The target was large ribosomal subunit protein uL18 from Candidatus Berkelbacteria: MYQVPNRTTKRLARVRRIRAKLQGTAMRPRLSVHRSLTTLSAQLINDELGQTILAADSRGLTGKPVEKATLLGKKLADLAKTAGVAQIVFDRRGYKYHGQISSLATALRANGLEF

The starting binder was a nanobody, numbered sequentially along its chain: QVQLVESGGGLVQAGDSLRLSCAASGRIDDGFLVAWFRQAPGKEREFVAAIRWSRGRTYYADSVRGRFTISKDNAKNTVNLRMNSLKSEDTAIYYCAAIEVPFNFFIFGAKFFKYWGQGTQVTVSS

The two are predicted to dock like this:
């Protein structure tokens, strides 16, 4: 199998370092968010096992997008706490920390999650 | 408040099919997510498949997608797992589990589930 040149190897090392900082565990899972034009979704992930622990989205919720994000965050935090999860890695996946994303994060913190 | 009883396990040969059933007693309604988990010897319980009671939305683990089918029967208050093309790595104790969560949530982690059955053994021989 062909080996990749040195410049590519340096980039892969940088990518691994960044991913290690954002890697979720069973005790501190990663909350990965995704936003479309109509839907905000989130997944709670244990990267050590490659397992999604839960998934949720804003479909069927009523209200403005930021209100839906707040409702989603409240319920995500409640469920995480019942499963003994107090800490998360918040992975906004390059979305600006604004609008729906910041409303989700605020609701998660207000309902007891640390990140 | 909800009791779950699994049935349909047994010893089969690779390539065979088997149908598991999970009978629920007590109230199961639109707020429930019902799932199958399995635990092989020496391993942690792993998610297999889940179904929303309300709208029948389903989700499958990658290892079983295309081979297993989860379905529900409202009249009998049961959830079924049809397992086709069984492999030796499907050998495990299969557990039925349930939790009441909003319809827009899917739960894959065993530690979230509140109600559990006692399990039924599935053994797939080569």
């Amino acid at each position: 199998m062909y080996q990749v040149p040195n410049r590519t190897t340096k980039r892969l090392a940088r990518v691994r370092r960044i991913r290690a900082k954002l890697q979720g565990t069973a005790m501190r899972p990663r909350l990965s968010v995704h936003r479309s034009l109509t839907t905000l979704s989130a997944q709670l992930i244990n990267d050590e096992l490659g397992q999604t622990i839960l998934a949720a989205d804003s479909r069927g919720l009523t209200g403005k997008p930021v209100e839906k994000a707040t409702l989603l965050g409240k319920k995500l935090a409640d469920l995480a706490k019942t499963a003994g999860v107090a800490q998360i890695v918040f992975d906004r996946r390059g979305y600006k920390y604004h609008g729906q994303i910041s409303s989700l994060a605020t609701a998660l913190r207000a309902n007891g999650l640390e990140f | 408040q909800v009791q779950l009883v699994e049935s349909g396990g047994g010893l089969v040969q690779a390539g065979d099919s088997l149908r598991l059933s999970c009978a629920a007693s007590g109230r199961i309604d639109d707020g429930f997510l019902v799932a199958w988990f399995r635990q092989a010897p020496g391993k942690e319980r792993e998610f297999v498949a889940a179904i929303r009671w309300s709208r029948g939305r389903t989700y499958y683990a990658d290892s079983v997608r295309g081979r297993f089918t989860i379905s529900k029967d409202n009249a009998k208050n049961t959830v079924n797992l049809r397992m086709n093309s069984l492999k030796s790595e499907d050998t495990a104790i299969y557990y039925c589990a349930a939790i009441e969560v909003p319809f827009n949530f899917f739960i894959f982690g065993a530690k979230f589930f509140k109600y559990w059955g006692q399990g039924t053994q599935v053994t797939v021989s080569s």

All structures and binding outcomes described here were computed, and none was measured.

With N104L applied to the starting design, predicted binding was greatly reduced. Asn104, in the binder's CDR3 loop, had paired its backbone with target Asp57 and also hydrogen-bonded to that residue's backbone. The leucine variant could not be placed reliably, perhaps because a bulky nonpolar side chain disturbed this pairing.

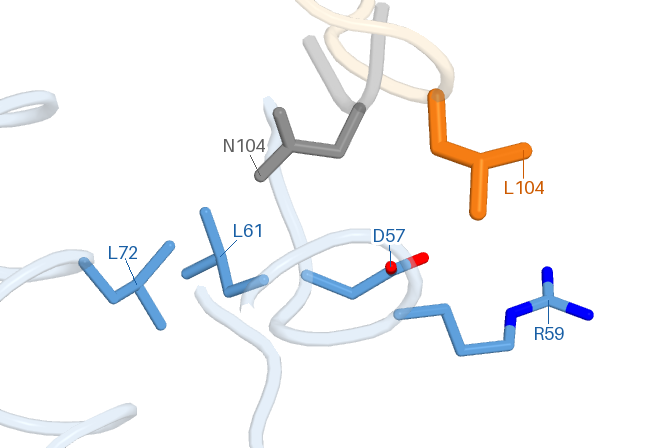
N104L near target Asp57 and Arg59, with the old side chain gray, the new one orange and target residues blue. Throughout, dashed lines are the polar contacts of just the one model drawn; the text goes by what most predictions agree on, which may be fewer bonds.

For N104G, the computed verdict was improved binding. Glycine kept the backbone pairing with target Asp57, so asparagine's additional hydrogen bond appeared dispensable. Having no side chain may have let the loop settle more easily against the target strand. This became the working design.

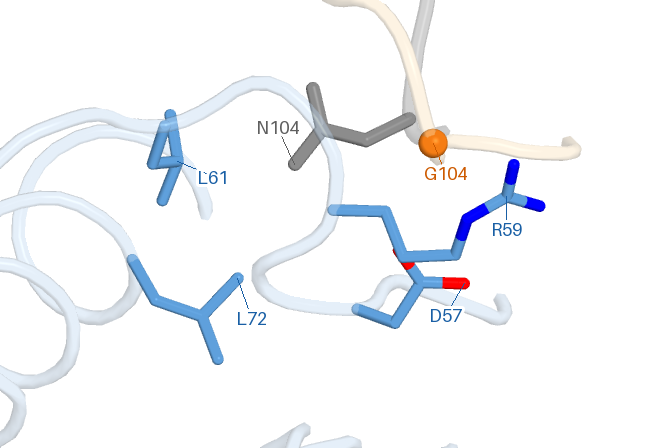
N104G near target Asp57, Arg59 and Leu61.

G109L produced much weaker predicted binding. Binder Gly109 had formed a backbone hydrogen bond with target Ile53, and with leucine no dependable complex emerged. The lost contact alone did not reveal why leucine was unsuitable here.

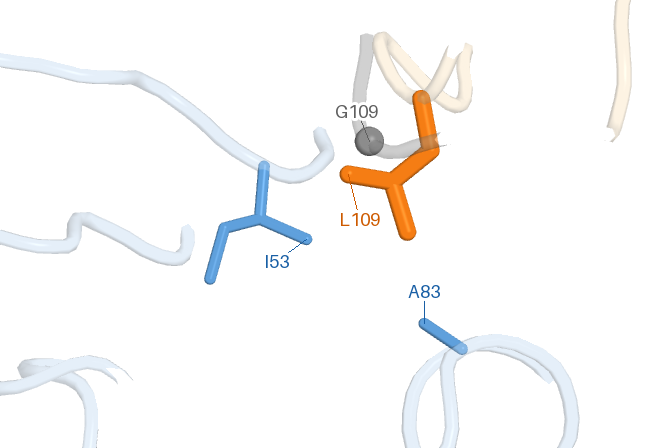
G109L near target Ile53 and Ala83.

The F105Y variant was predicted to bind far worse. Binder Phe105 had nestled among target Ala56, Leu72, Lys75, Leu76 and Leu79, between strand and helix. Tyrosine left the binding mode uncertain, probably because this largely hydrophobic pocket offered neither room nor a partner for a hydroxyl.

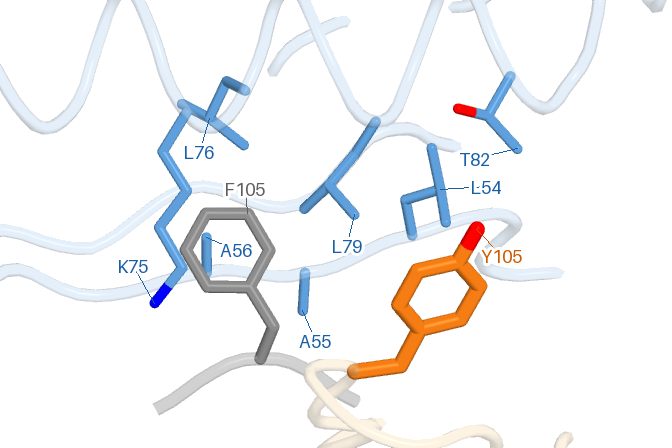
F105Y near target Ala56, Lys75, Leu76 and Leu79.

Relative to the working design, F105Y with I107K sharply reduced modelled binding. Binder Ile107 had rested on target Leu54, an unpromising neighbor for a charge. No reliable complex formed, but F105Y had already had that effect alone, so the lysine could not be judged.

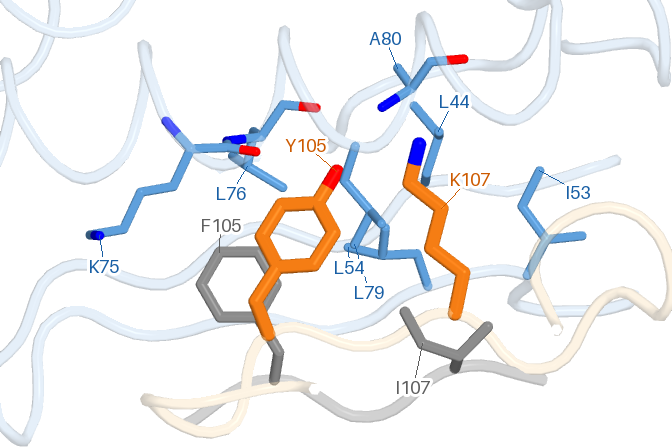
F105Y and I107K, overlaid on the earlier pose, near target Leu54, Leu76 and Leu79.

The predicted consequence of K111I for complex formation was negligible. Binder Lys111 had only grazed target Ala83, whereas isoleucine packed against it. Binder Val101, however, lost contact with target Leu79, possibly offsetting the gain. The substitution was not kept.

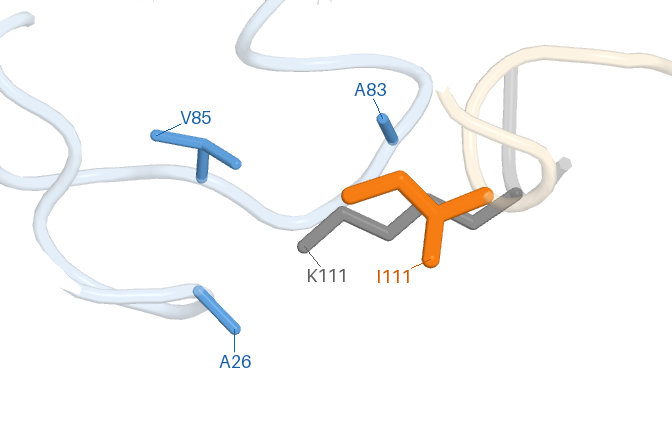
K111I near target Ala26, Ala83 and Val85.

With F108Y applied, binding was expected to be reduced. Like the phenylalanine it replaced, binder Tyr108 lay across target Thr52, Ile53 and Leu54 and paired its backbone with Ile53. These unchanged contacts did not explain the decline, although partly burying a hydroxyl may have carried a cost.

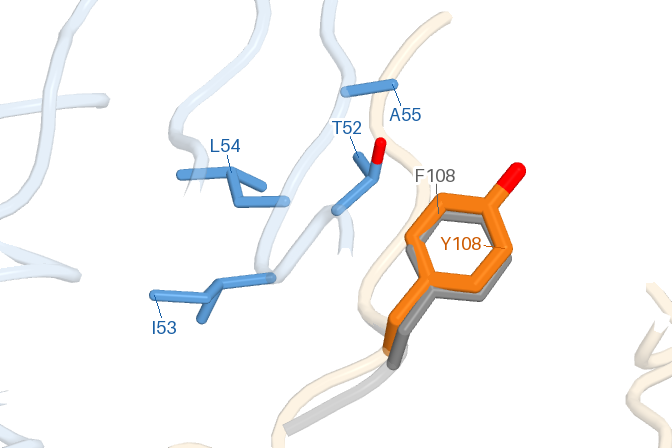
F108Y near target Thr52, Ile53 and Leu54.

For F106Y with F108P, the computed verdict was much worse binding. Binder Phe106 and Phe108 had made backbone hydrogen bonds with target Ala55 and Ile53, respectively, and the variant had no trustworthy placement. Proline lacks an amide hydrogen and fits poorly in paired strands, making it a plausible but unisolated cause.

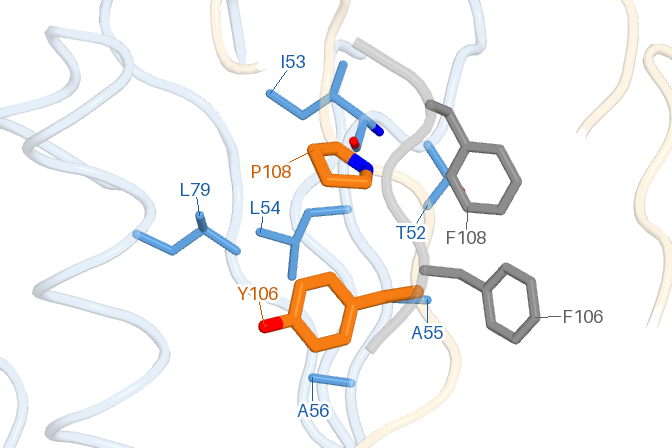
F106Y and F108P, overlaid on the earlier pose, near target Ile53, Leu54 and Ala55.

F108K and F112L together produced far weaker predicted binding. Binder Phe108 had covered the target strand, while Phe112 had bridged target Ile53 and Leu54 to Leu79 and Ala83 on the helix. No convincing complex remained. Removing both rings while adding a charge may have undermined this hydrophobic contact.

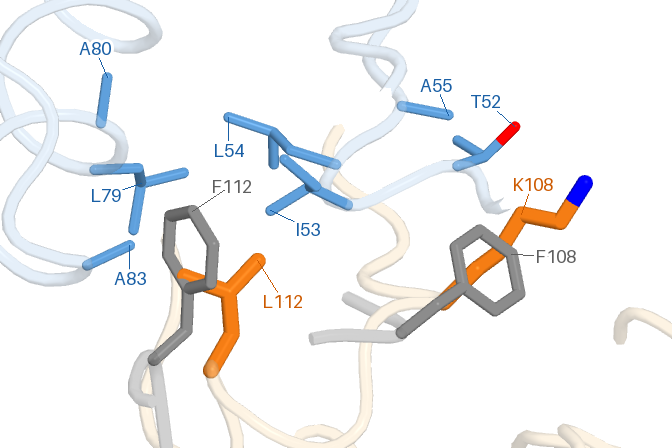
F108K and F112L near target Ile53, Leu54, Leu79 and Ala83.

The variant combining F108Y and K111I was predicted to bind worse. Binder Tyr108 kept its contacts with target Thr52 and Ile53 but not Leu54, and Ile111 merely brushed target Ala26, Ala83 and Val85. Binder Val101 again left target Leu79. The outcome resembled that of F108Y alone.

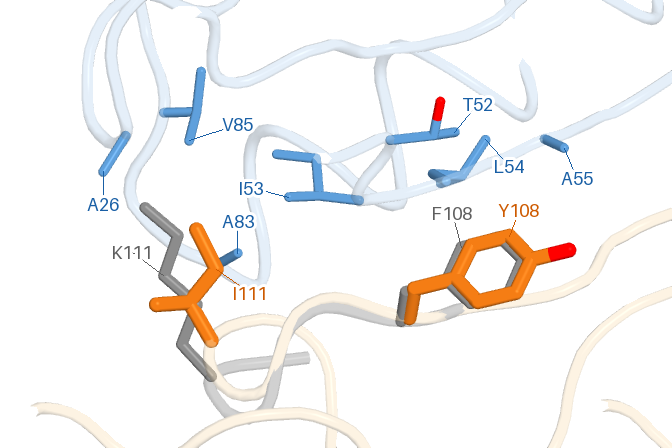
F108Y and K111I near target Thr52, Ile53, Ala83 and Val85.

Relative to the working design, R55V with G109S improved modelled binding. Binder position 55, in CDR2, made no persistent target contact as either residue. Binder Ser109 kept the backbone hydrogen bond with target Ile53 and added packing against it. That packing may have helped, although the substitutions were not tested separately. Both entered the working design.

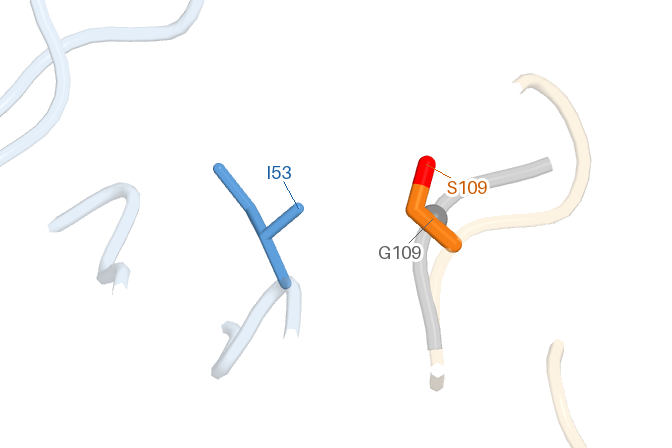
G109S beside target Ile53.

The predicted consequence of P102D with G104F was a large loss of binding. Binder Pro102 had leaned on target Lys75, and Gly104 had paired with target Asp57. The variant could not be positioned with confidence. Bulk at 104 may have interfered, as suspected for leucine, but losing proline's rigidity could also have mattered.

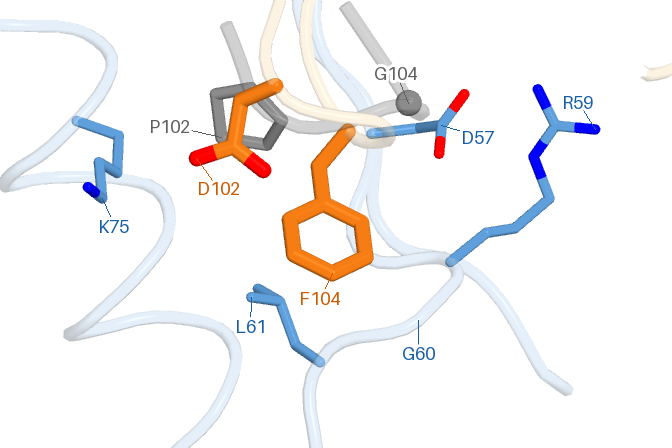
P102D and G104F near target Asp57, Arg59 and Lys75.

With G104V and F108Y applied, predicted binding was severely reduced. No reliable complex remained to preserve the binder's backbone bonds from these positions to target Asp57 and Ile53. F108Y alone had been less damaging in an earlier background, which again suggested that position 104 disfavored larger nonpolar residues.

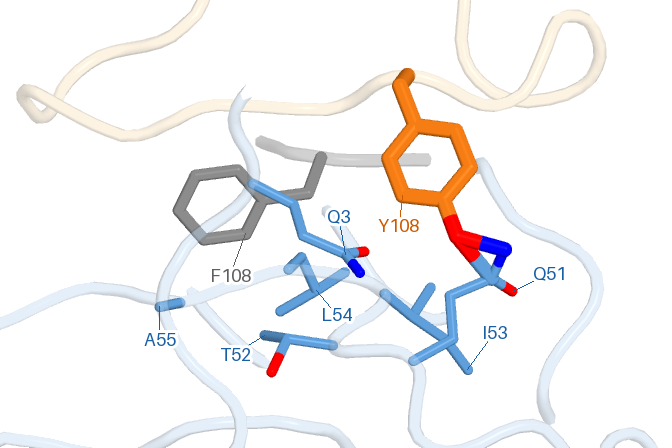
F108Y near target Thr52, Ile53 and Leu54.

For R57K with F106S, the computed verdict was far worse binding. Binder Arg57, in CDR2, had sat near the similarly charged target Arg59, and lysine retained that charge. Binder Phe106 had paired with target Ala55. The binding mode became uncertain, perhaps because serine supported the strand poorly, though neither substitution was isolated.

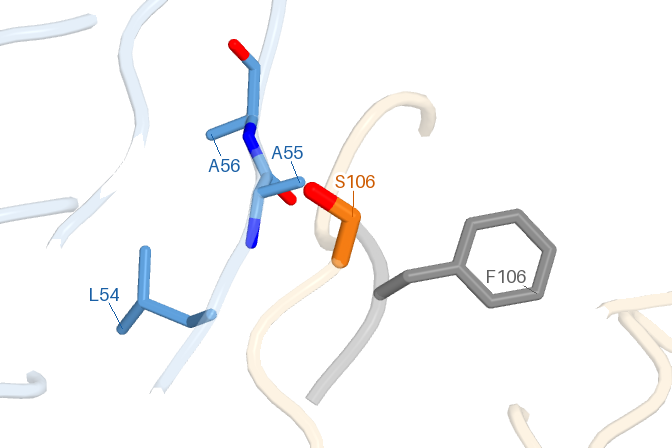
F106S, overlaid on the earlier pose, near target Leu54, Ala55 and Ala56.

F106V and F112I together produced much tighter predicted binding. Binder Val106 kept the backbone bond with target Ala55 and added packing against it. Binder Ile112 retained target Leu79 and Ala83 but gave up Ile53 and Leu54, and binder Ile107 also eased away from Leu54. Valine favors extended strands and may have steadied the pairing, but the credit could not be divided. Both substitutions joined the working design.

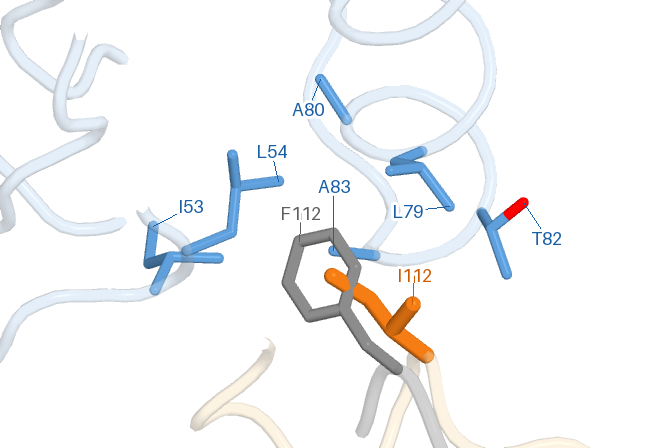
F112I near target Leu54, Leu79 and Ala83.

The variant carrying F103L and S109I was predicted to bind about as well as the working design. Binder Phe103 had packed against target Arg59 and Gly60 and formed a backbone bond with Gly60, whereas leucine only skimmed Gly60. Binder Ile109 packed on target Ile53 without the former backbone bond, while binder Ile107 regained target Leu54. Isoleucine's acceptance at 109 suggested that size alone had not caused the earlier result with leucine. Neither substitution was kept.

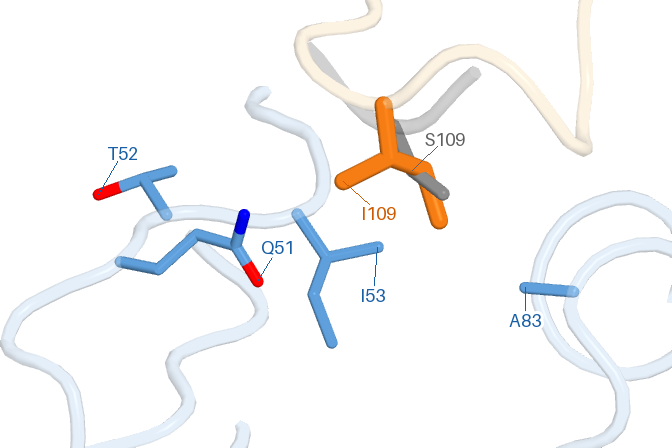
S109I near target Thr52, Ile53 and Ala83.

Relative to the working design, I107T greatly reduced modelled binding. Binder Ile107 had only lightly touched target Ile53, Leu54 and Leu79. Threonine hydrogen-bonded to the Ile53 backbone and packed on Leu54, but binder Phe108 lost its packing on both residues, and Ser109 lost its packing on Ile53. The new polar bond apparently came at the expense of the neighbors' fit.

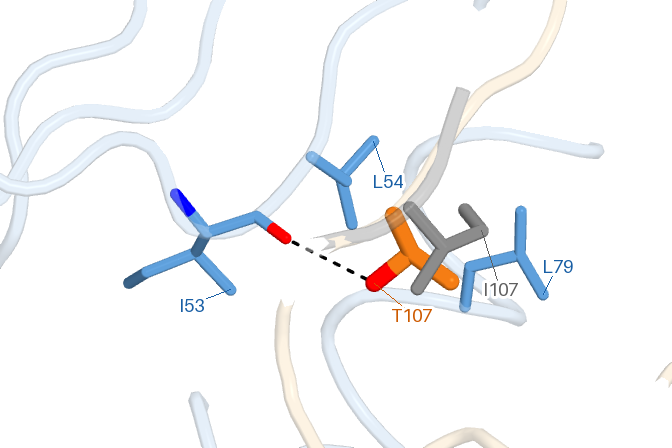
I107T near target Ile53, Leu54 and Leu79.

The predicted consequence of F105P with V106H was a large loss of binding. Binder Phe105 had filled the hydrophobic pocket, and Val106 had paired with and packed on target Ala55. No credible complex was obtained. Proline probably left the pocket unfilled and distorted the strand, although histidine may also have contributed.

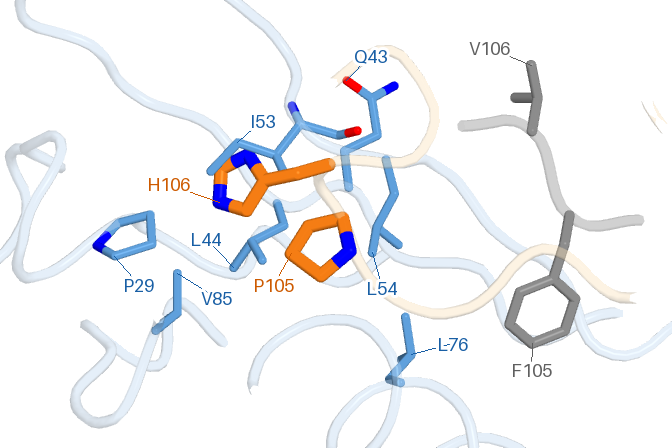
F105P and V106H, overlaid on the earlier pose, near target Ile53, Leu54 and Leu76.

The best design overall carried R55V, N104G, F106V, G109S and F112I, and was predicted to bind far better than the starting nanobody, through a confidently modelled interface: QVQLVESGGGLVQAGDSLRLSCAASGRIDDGFLVAWFRQAPGKEREFVAAIRWSVGRTYYADSVRGRFTISKDNAKNTVNLRMNSLKSEDTAIYYCAAIEVPFGFVIFSAKIFKYWGQGTQVTVSS

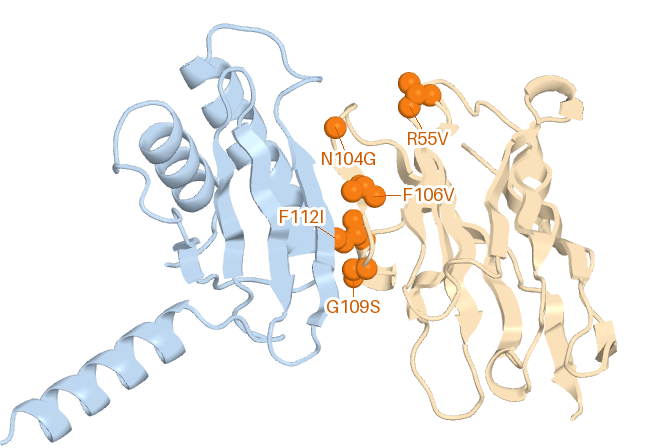
The final complex, with the target pale blue, the binder pale orange and side chains differing from the start as orange spheres.

The predictions favored a CDR3 that ran along the target's strand, pairing the backbone of binder residues 104, 106, 108 and 109 with target Asp57, Ala55 and Ile53. They favored phenylalanine at binder position 105, in the pocket lined by target Leu72, Leu76 and Leu79, and at 108, over target Thr52 to Leu54. Glycine was preferred at binder position 104 and nonpolar isoleucine at 107. Binder Val106 with Ile112, the latter against target Leu79 and Ala83, was favored as a pair, as was Ser109 with Val55. Binder positions 103 and 111 appeared more permissive.

The predictions argued against tyrosine at binder positions 105 and 108, larger nonpolar residues at 104, threonine at 107 and leucine at 109. Proline or lysine within the paired strand also accompanied large predicted losses, though only alongside other substitutions.